Engineer: The target is a transcriptional regulator: MDVFEAVAEPSRRILLDALAGGEWTAGDLVATLPGLTQPTVSRHLRVLRDVGLVDVRPDAQRRIYALRAHGLAEIDQWIDPYRHFWNDHLDALERHLARTQTRHDIKDAE

The starting nanobody, numbered sequentially along its chain, is: QVQLQQSGGGLVQAGGSLRLSCAASGRTSDIILMGWFRQAPGKEREFVGGIYWISGTITYADSVRGRFTISRDDAKATVYLQMNSLKPEDTAVYYCATINRSPGSRIQTPIDIWGQGTQVTVSS

A model of the two together, with the target as the first chain:
Amino acid sequence: MDVFEAVAEPSRRILLDALAGGEWTAGDLVATLPGLTQPTVSRHLRVLRDVGLVDVRPDAQRRIYALRAHGLAEIDQWIDPYRHFWNDHLDALERHLARTQTRHDIKDAE
Amino acid sequence: QVQLQQSGGGLVQAGGSLRLSCAASGRTSDIILMGWFRQAPGKEREFVGGIYWISGTITYADSVRGRFTISRDDAKATVYLQMNSLKPEDTAVYYCATINRSPGSRIQTPIDIWGQGTQVTVSS
């Protein structure tokens, strides 16, 4: 399974949303996913770890999950040639509508 | 520090529709999930559906799938629950809720914020 297949599952995108804001135990992540069981969340976390999107570290008797900084690089690189095509059109509209996503978001990735 | 204001609800006949809304204010940048739970008399509170804030992913409980729709107004930090094909089994108090990250902490503990609740009654 590659990173594209990993993010196609909505429950895994939900986990990534939570991890974008900080680090979590699996139990506390289950609390952010109403309707999913702990075994299901644990299975999704294993998939995310195996494809390199998530890291896990021990903290006493707990395991702490975090986003892995390089895990999304493949998706970012894949979308980049299409971004030039679509962003030229959408950036002009965004600027005229005074939407302010003009930050250096892509360059912040270093 | 997130505050929630619910509106909507009331009495409707089976097969009818209602729309609930919930507006968040305050530190809405901390929201992970915004959505609805419901509690029928004598039953535990159950998840109905919600939207995850960054990805926009929407999820529903199996019992409402295909009948309820969630949408978001990004400009107002407001989420809507359109309830169609209502059944008497949908009768409950509906709570808007957010699940939030804990600002200032590396290791997160979820913070739940609950709205005041609104009664939805579906008569047969």

Analyst: All structures and binding outcomes here are model predictions, not laboratory measurements.

Engineer: What does D to N at position 30, in the binder's CDR1, do?

Analyst: Predicted binding is essentially unchanged. Neither side chain keeps contact with the target, so the charge probably matters little. The starting design remains the current lead.

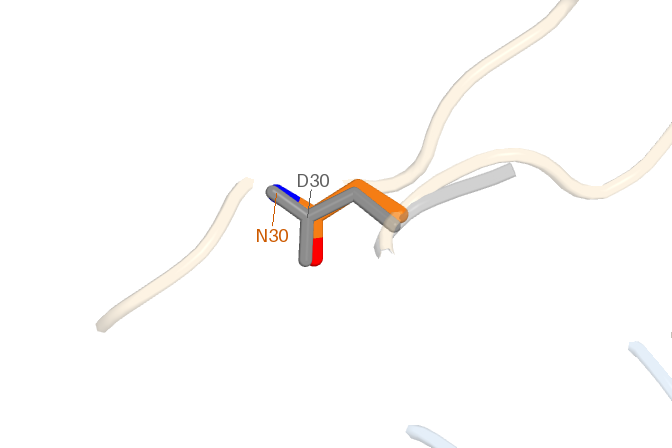
D to N at position 30, with the old side chain gray and the new orange; target residues, otherwise blue, are too distant to appear. In every panel, a dashed line is a polar contact in that particular model; the text goes by what most predictions agree on, which may be fewer bonds.

Engineer: And P to F at position 110, in CDR3?

Analyst: Predicted binding is greatly reduced. The proline rests against target W24 and D28, whereas this candidate cannot be placed reliably. Phenylalanine may be too bulky, or the loop may need proline's rigidity.

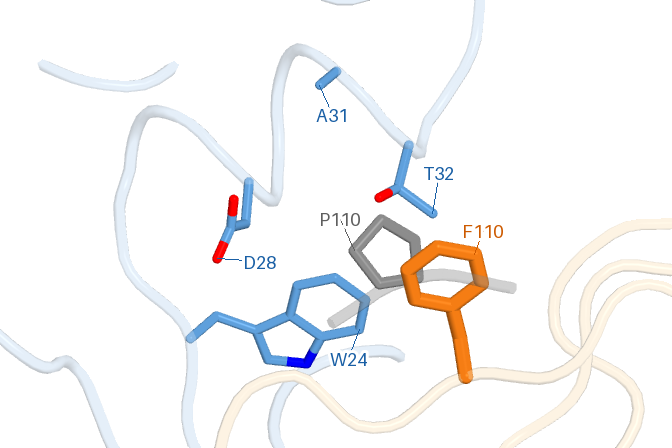
P to F at position 110, with target W24, D28, A31 and T32.

Engineer: What about L to Y at position 33, in CDR1?

Analyst: That reduces predicted binding. Both residues touch target P34, but hydrogen bonds disappear from binder Y52 to the target's T32 backbone and from binder S55 to target D17. The larger ring may nudge CDR2 out of position.

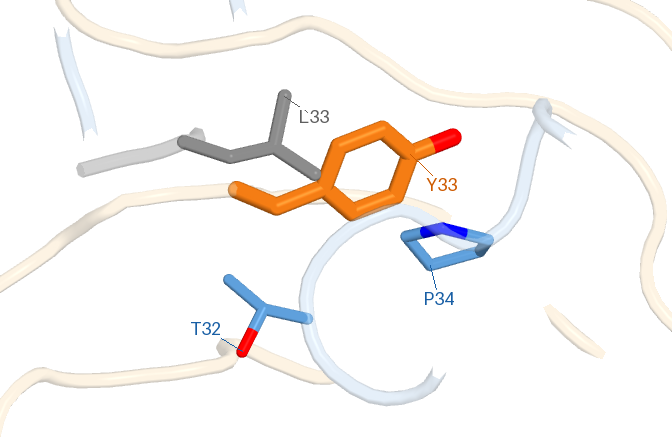
L to Y at position 33, beside target T32 and P34.

Engineer: Suppose we combine L to P at position 33, W to G at position 53 and I to V at position 107.

Analyst: Predicted binding is sharply reduced, with no dependable placement. In the current lead, binder L33 meets target P34, W53 in CDR2 grazes target D17, and I107 in CDR3 meets target I64. All three mutations shrink nonpolar side chains, and two alter backbone flexibility, but none can be singled out.

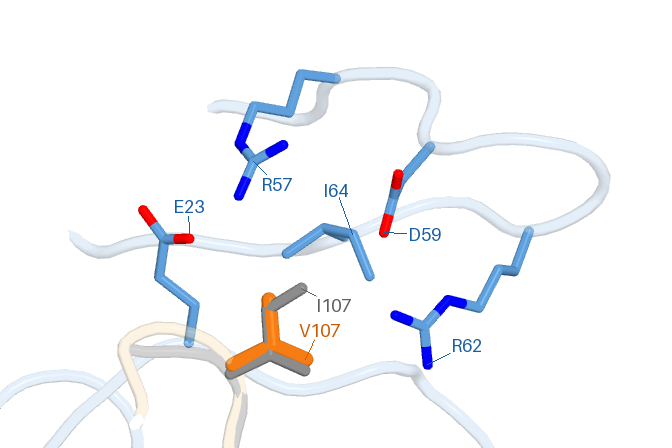
I to V at position 107, near target E23, R62 and I64.

Engineer: How about S to I at position 55 and T to I at position 57, both in CDR2, with I to P at position 107?

Analyst: Predicted binding is improved, and this candidate becomes the current lead. Binder I55 trades serine's hydrogen bonds to target D17 for packing against target R13, I14 and D17. Binder I57 still covers target P10 and I14, a nonpolar patch that plausibly suits isoleucine better than threonine. Binder P107 keeps target I64 and adds W24, T25 and R62.

Elsewhere, binder R101 gains a salt bridge to target D17, binder Y52 moves its hydrogen bond to the target's P34 backbone, and binder R106 loses its backbone bond to target E23. This comparison cannot apportion the credit.

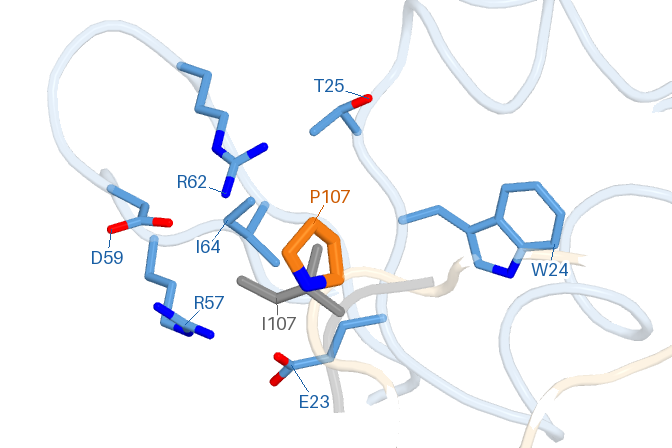
I to P at position 107, with target W24, T25, R62 and I64.

Engineer: From there, what comes of I to M at position 57, I to L at position 99 and Q to T at position 108?

Analyst: They reduce predicted binding, and the binder shifts. Position 57 loses target P10. In CDR3, position 99 keeps target T32 but loses P34, while position 108 gives up target W24 and its backbone hydrogen bond to target E23. Side-chain shape may matter even in such conservative swaps.

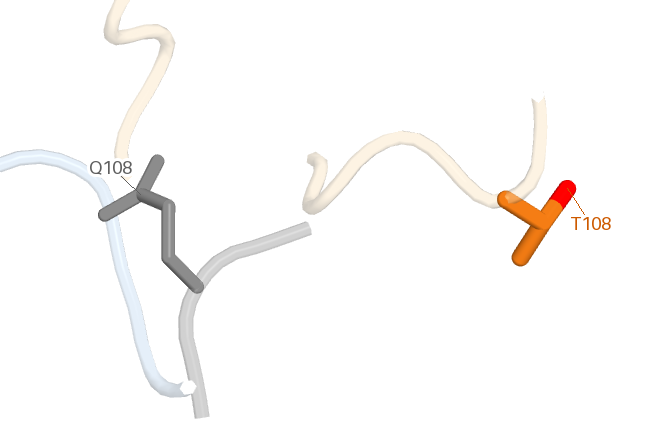
Q to T at position 108, with the old binder laid onto the new pose and no target residue near enough to draw.

Engineer: What about Y to R at position 52, in CDR2?

Analyst: Predicted binding is greatly reduced, and no convincing complex forms. The tyrosine lies against target I14 and L33 while hydrogen bonding to the target's P34 backbone. A flexible, charged arginine is probably a poor substitute on that nonpolar surface.

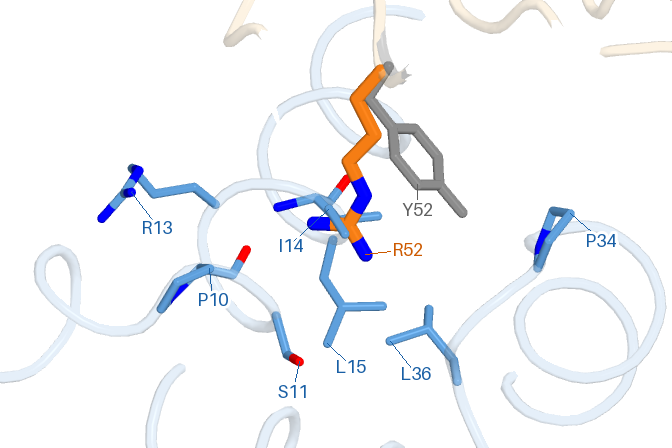
Y to R at position 52, laid onto the earlier pose, near target P10, I14 and P34.

Engineer: And Y to N at position 52, I to H at position 57 and P to L at position 107?

Analyst: Again predicted binding is much reduced, without a reliable pose. Polar residues replace two that cover target I14, which may weaken the packing. Replacing the proline beside target W24 and I64 could also contribute.

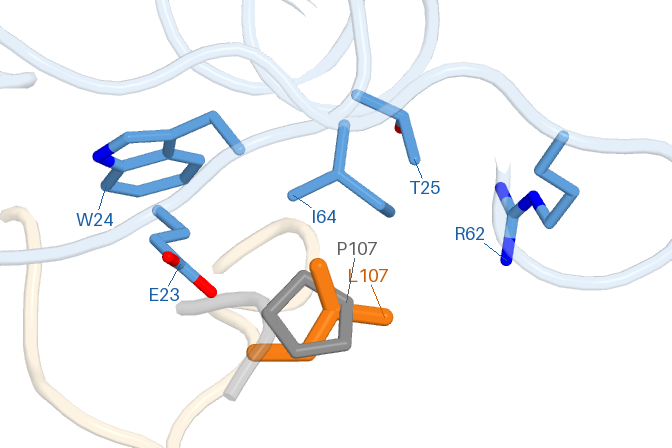
P to L at position 107, with target W24, T25, R62 and I64.

Engineer: What does R to D at position 106, in CDR3, do?

Analyst: It strongly reduces predicted binding. Arginine forms a salt bridge with target E23, which aspartate scarcely reaches, and binder P107 loses target R62 and I64. Turning charge attraction into repulsion likely unsettles the loop.

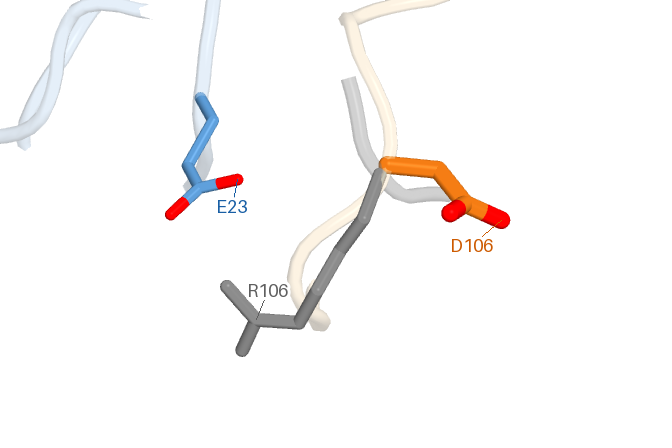
R to D at position 106, beside target E23.

Engineer: Take Y to H at position 52, I to G at position 57 and R to Y at position 101, in CDR3.

Analyst: Predicted binding is heavily reduced, and the binder's placement is uncertain. The original residues at 52 and 57 cover target I14, and R101 holds target D17 through a salt bridge and a hydrogen bond to its backbone. Lost packing, lost charge or both could be responsible.

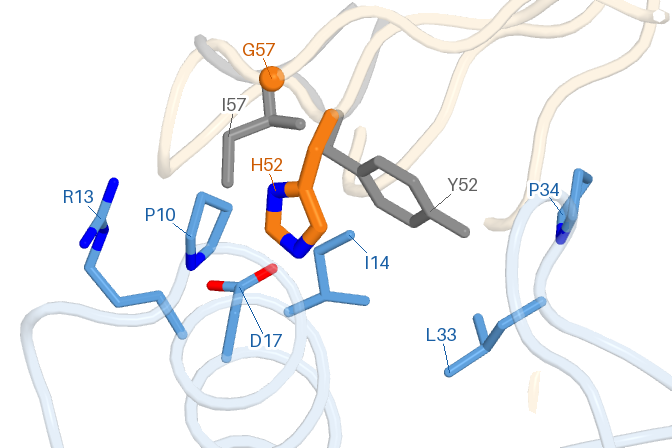
Y to H at position 52 and I to G at position 57, laid onto the earlier pose, with target P10, I14, L33 and P34.

Engineer: How about I to V at position 32, in CDR1, with Q to G at position 108 and P to V at position 110?

Analyst: The result is greatly reduced predicted binding. All three positions lose their packing against target W24, as does binder P107. Glycine keeps the backbone hydrogen bond to target E23, suggesting that this bond cannot make up for uncovering the tryptophan.

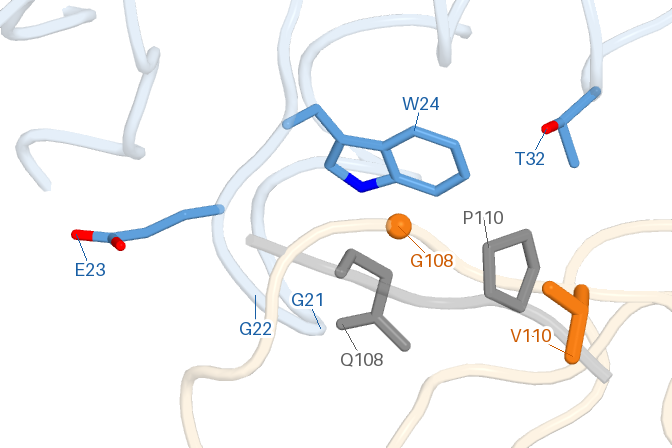
Q to G at position 108 and P to V at position 110, with target E23, W24 and T32.

Engineer: What of L to I at position 33, I to N at position 54 and Q to K at position 108?

Analyst: Predicted binding is sharply reduced. Binder N54, in CDR2, gains a hydrogen bond to target D17, and binder I33 retains target P34. However, binder K108 loses target E23 and W24 and only brushes D28, while binder I55, I57 and I99 each lose packing. Those losses apparently outweigh the new bond.

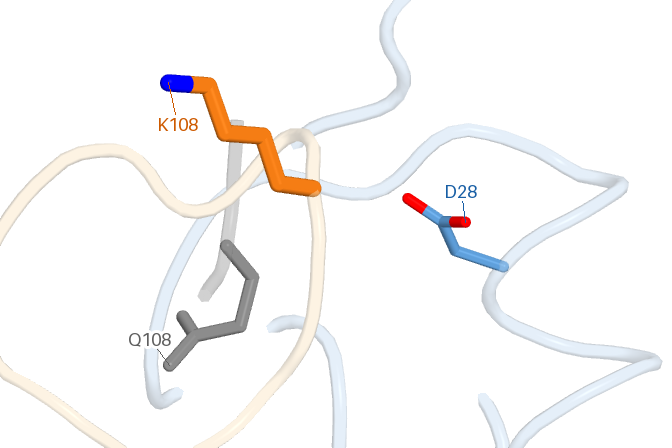
Q to K at position 108, with the old binder laid onto the new pose, near target D28.

Engineer: And P to I at position 107 alone?

Analyst: This improves predicted binding, making it the current lead. The restored isoleucine touches only target I64, giving up W24, T25 and R62. Neighbouring binder R106, though, regains its backbone hydrogen bond to target E23 and packs against it, despite nearing the positive target R57. Proline may have constrained the loop unfavorably.

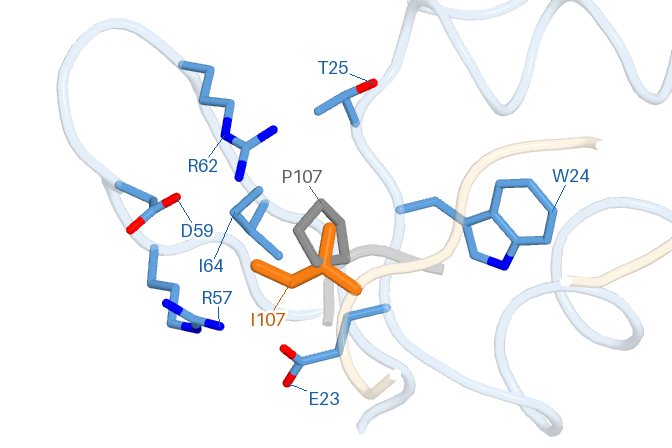
P to I at position 107, with target E23, W24, R57 and I64.

Engineer: What happens with I to R at position 32, Y to L at position 52 and P to T at position 110?

Analyst: Predicted binding is greatly reduced, and no trustworthy pose emerges. In the current lead, binder I32 and P110 both touch target W24, while binder Y52 covers target I14 and bonds to the target's T32 backbone. Added polarity around the tryptophan and loss of the tyrosine are both plausible causes.

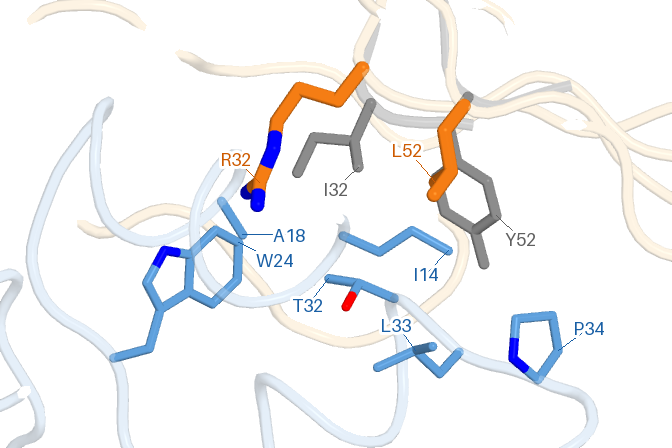
Y to L at position 52 and I to R at position 32, laid onto the earlier pose, with target I14, W24 and T32.

Engineer: And G to S at position 56, in CDR2?

Analyst: Predicted binding stays about the same. Neither residue engages the target consistently, and the current lead keeps its glycine.

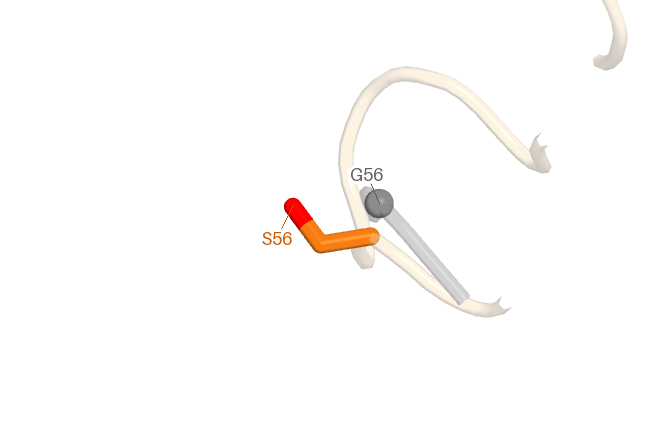
G to S at position 56, with no target residue close enough to show.

Engineer: What about I to V at position 32, I to S at position 55 and Q to G at position 108?

Analyst: Together they reduce predicted binding considerably. Binder V32 touches target A18 instead of W24 and T32. Binder S55 recovers hydrogen bonds to target D17 but leaves I14, and binder G108 keeps only its backbone bond to target E23. Binder R101 also loses its salt bridge. Extra hydrogen bonds again seem insufficient compensation.

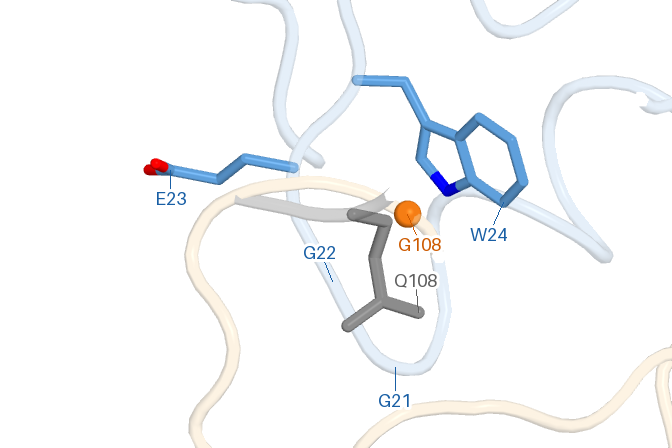
Q to G at position 108, with target G21, G22, E23 and W24.

Engineer: Which design comes out best overall?

Analyst: The candidate with I55, I57 and the restored I107: QVQLQQSGGGLVQAGGSLRLSCAASGRTSDIILMGWFRQAPGKEREFVGGIYWIIGIITYADSVRGRFTISRDDAKATVYLQMNSLKPEDTAVYYCATINRSPGSRIQTPIDIWGQGTQVTVSS

Its predicted binding is greatly improved over the start, with a confidently modelled interface. Only S to I at position 55 and T to I at position 57 remain, so the pair earns the credit, though neither is isolated.

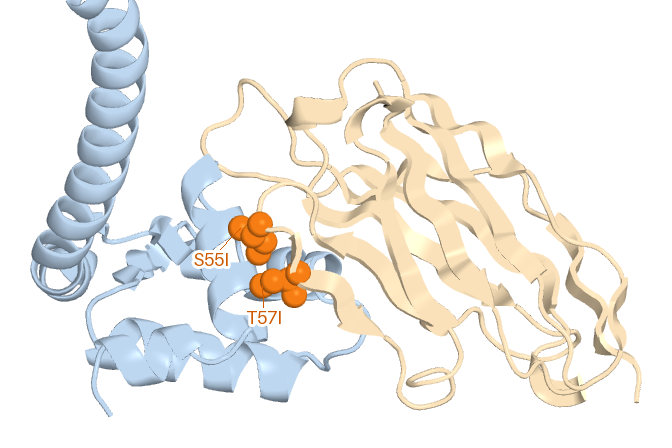
The final complex, target pale blue and binder pale orange, with the changed side chains at positions 55 and 57 as orange spheres.

Engineer: So what does this target want from a binder?

Analyst: The predictions favor nonpolar cover for target P10 and I14, supplied by binder I55 and I57, with tyrosine at 52 providing both packing and a hydrogen bond. Target W24 is best surrounded by binder I32, Q108 and a compact P110, and target P34 by the hydrophobic binder L33, F37, F47 and I99. Binder R101 and R106 offer positive charges to target D17 and E23, respectively. Isoleucine is preferred to proline at 107, where the flanking backbone bonds to target E23.

The predictions disfavor bulky rings at binder positions 33 and 110, arginine at 52 and negative charge at 106. They also disfavor combinations that strip packing from target W24 or I14, even when new hydrogen bonds appear.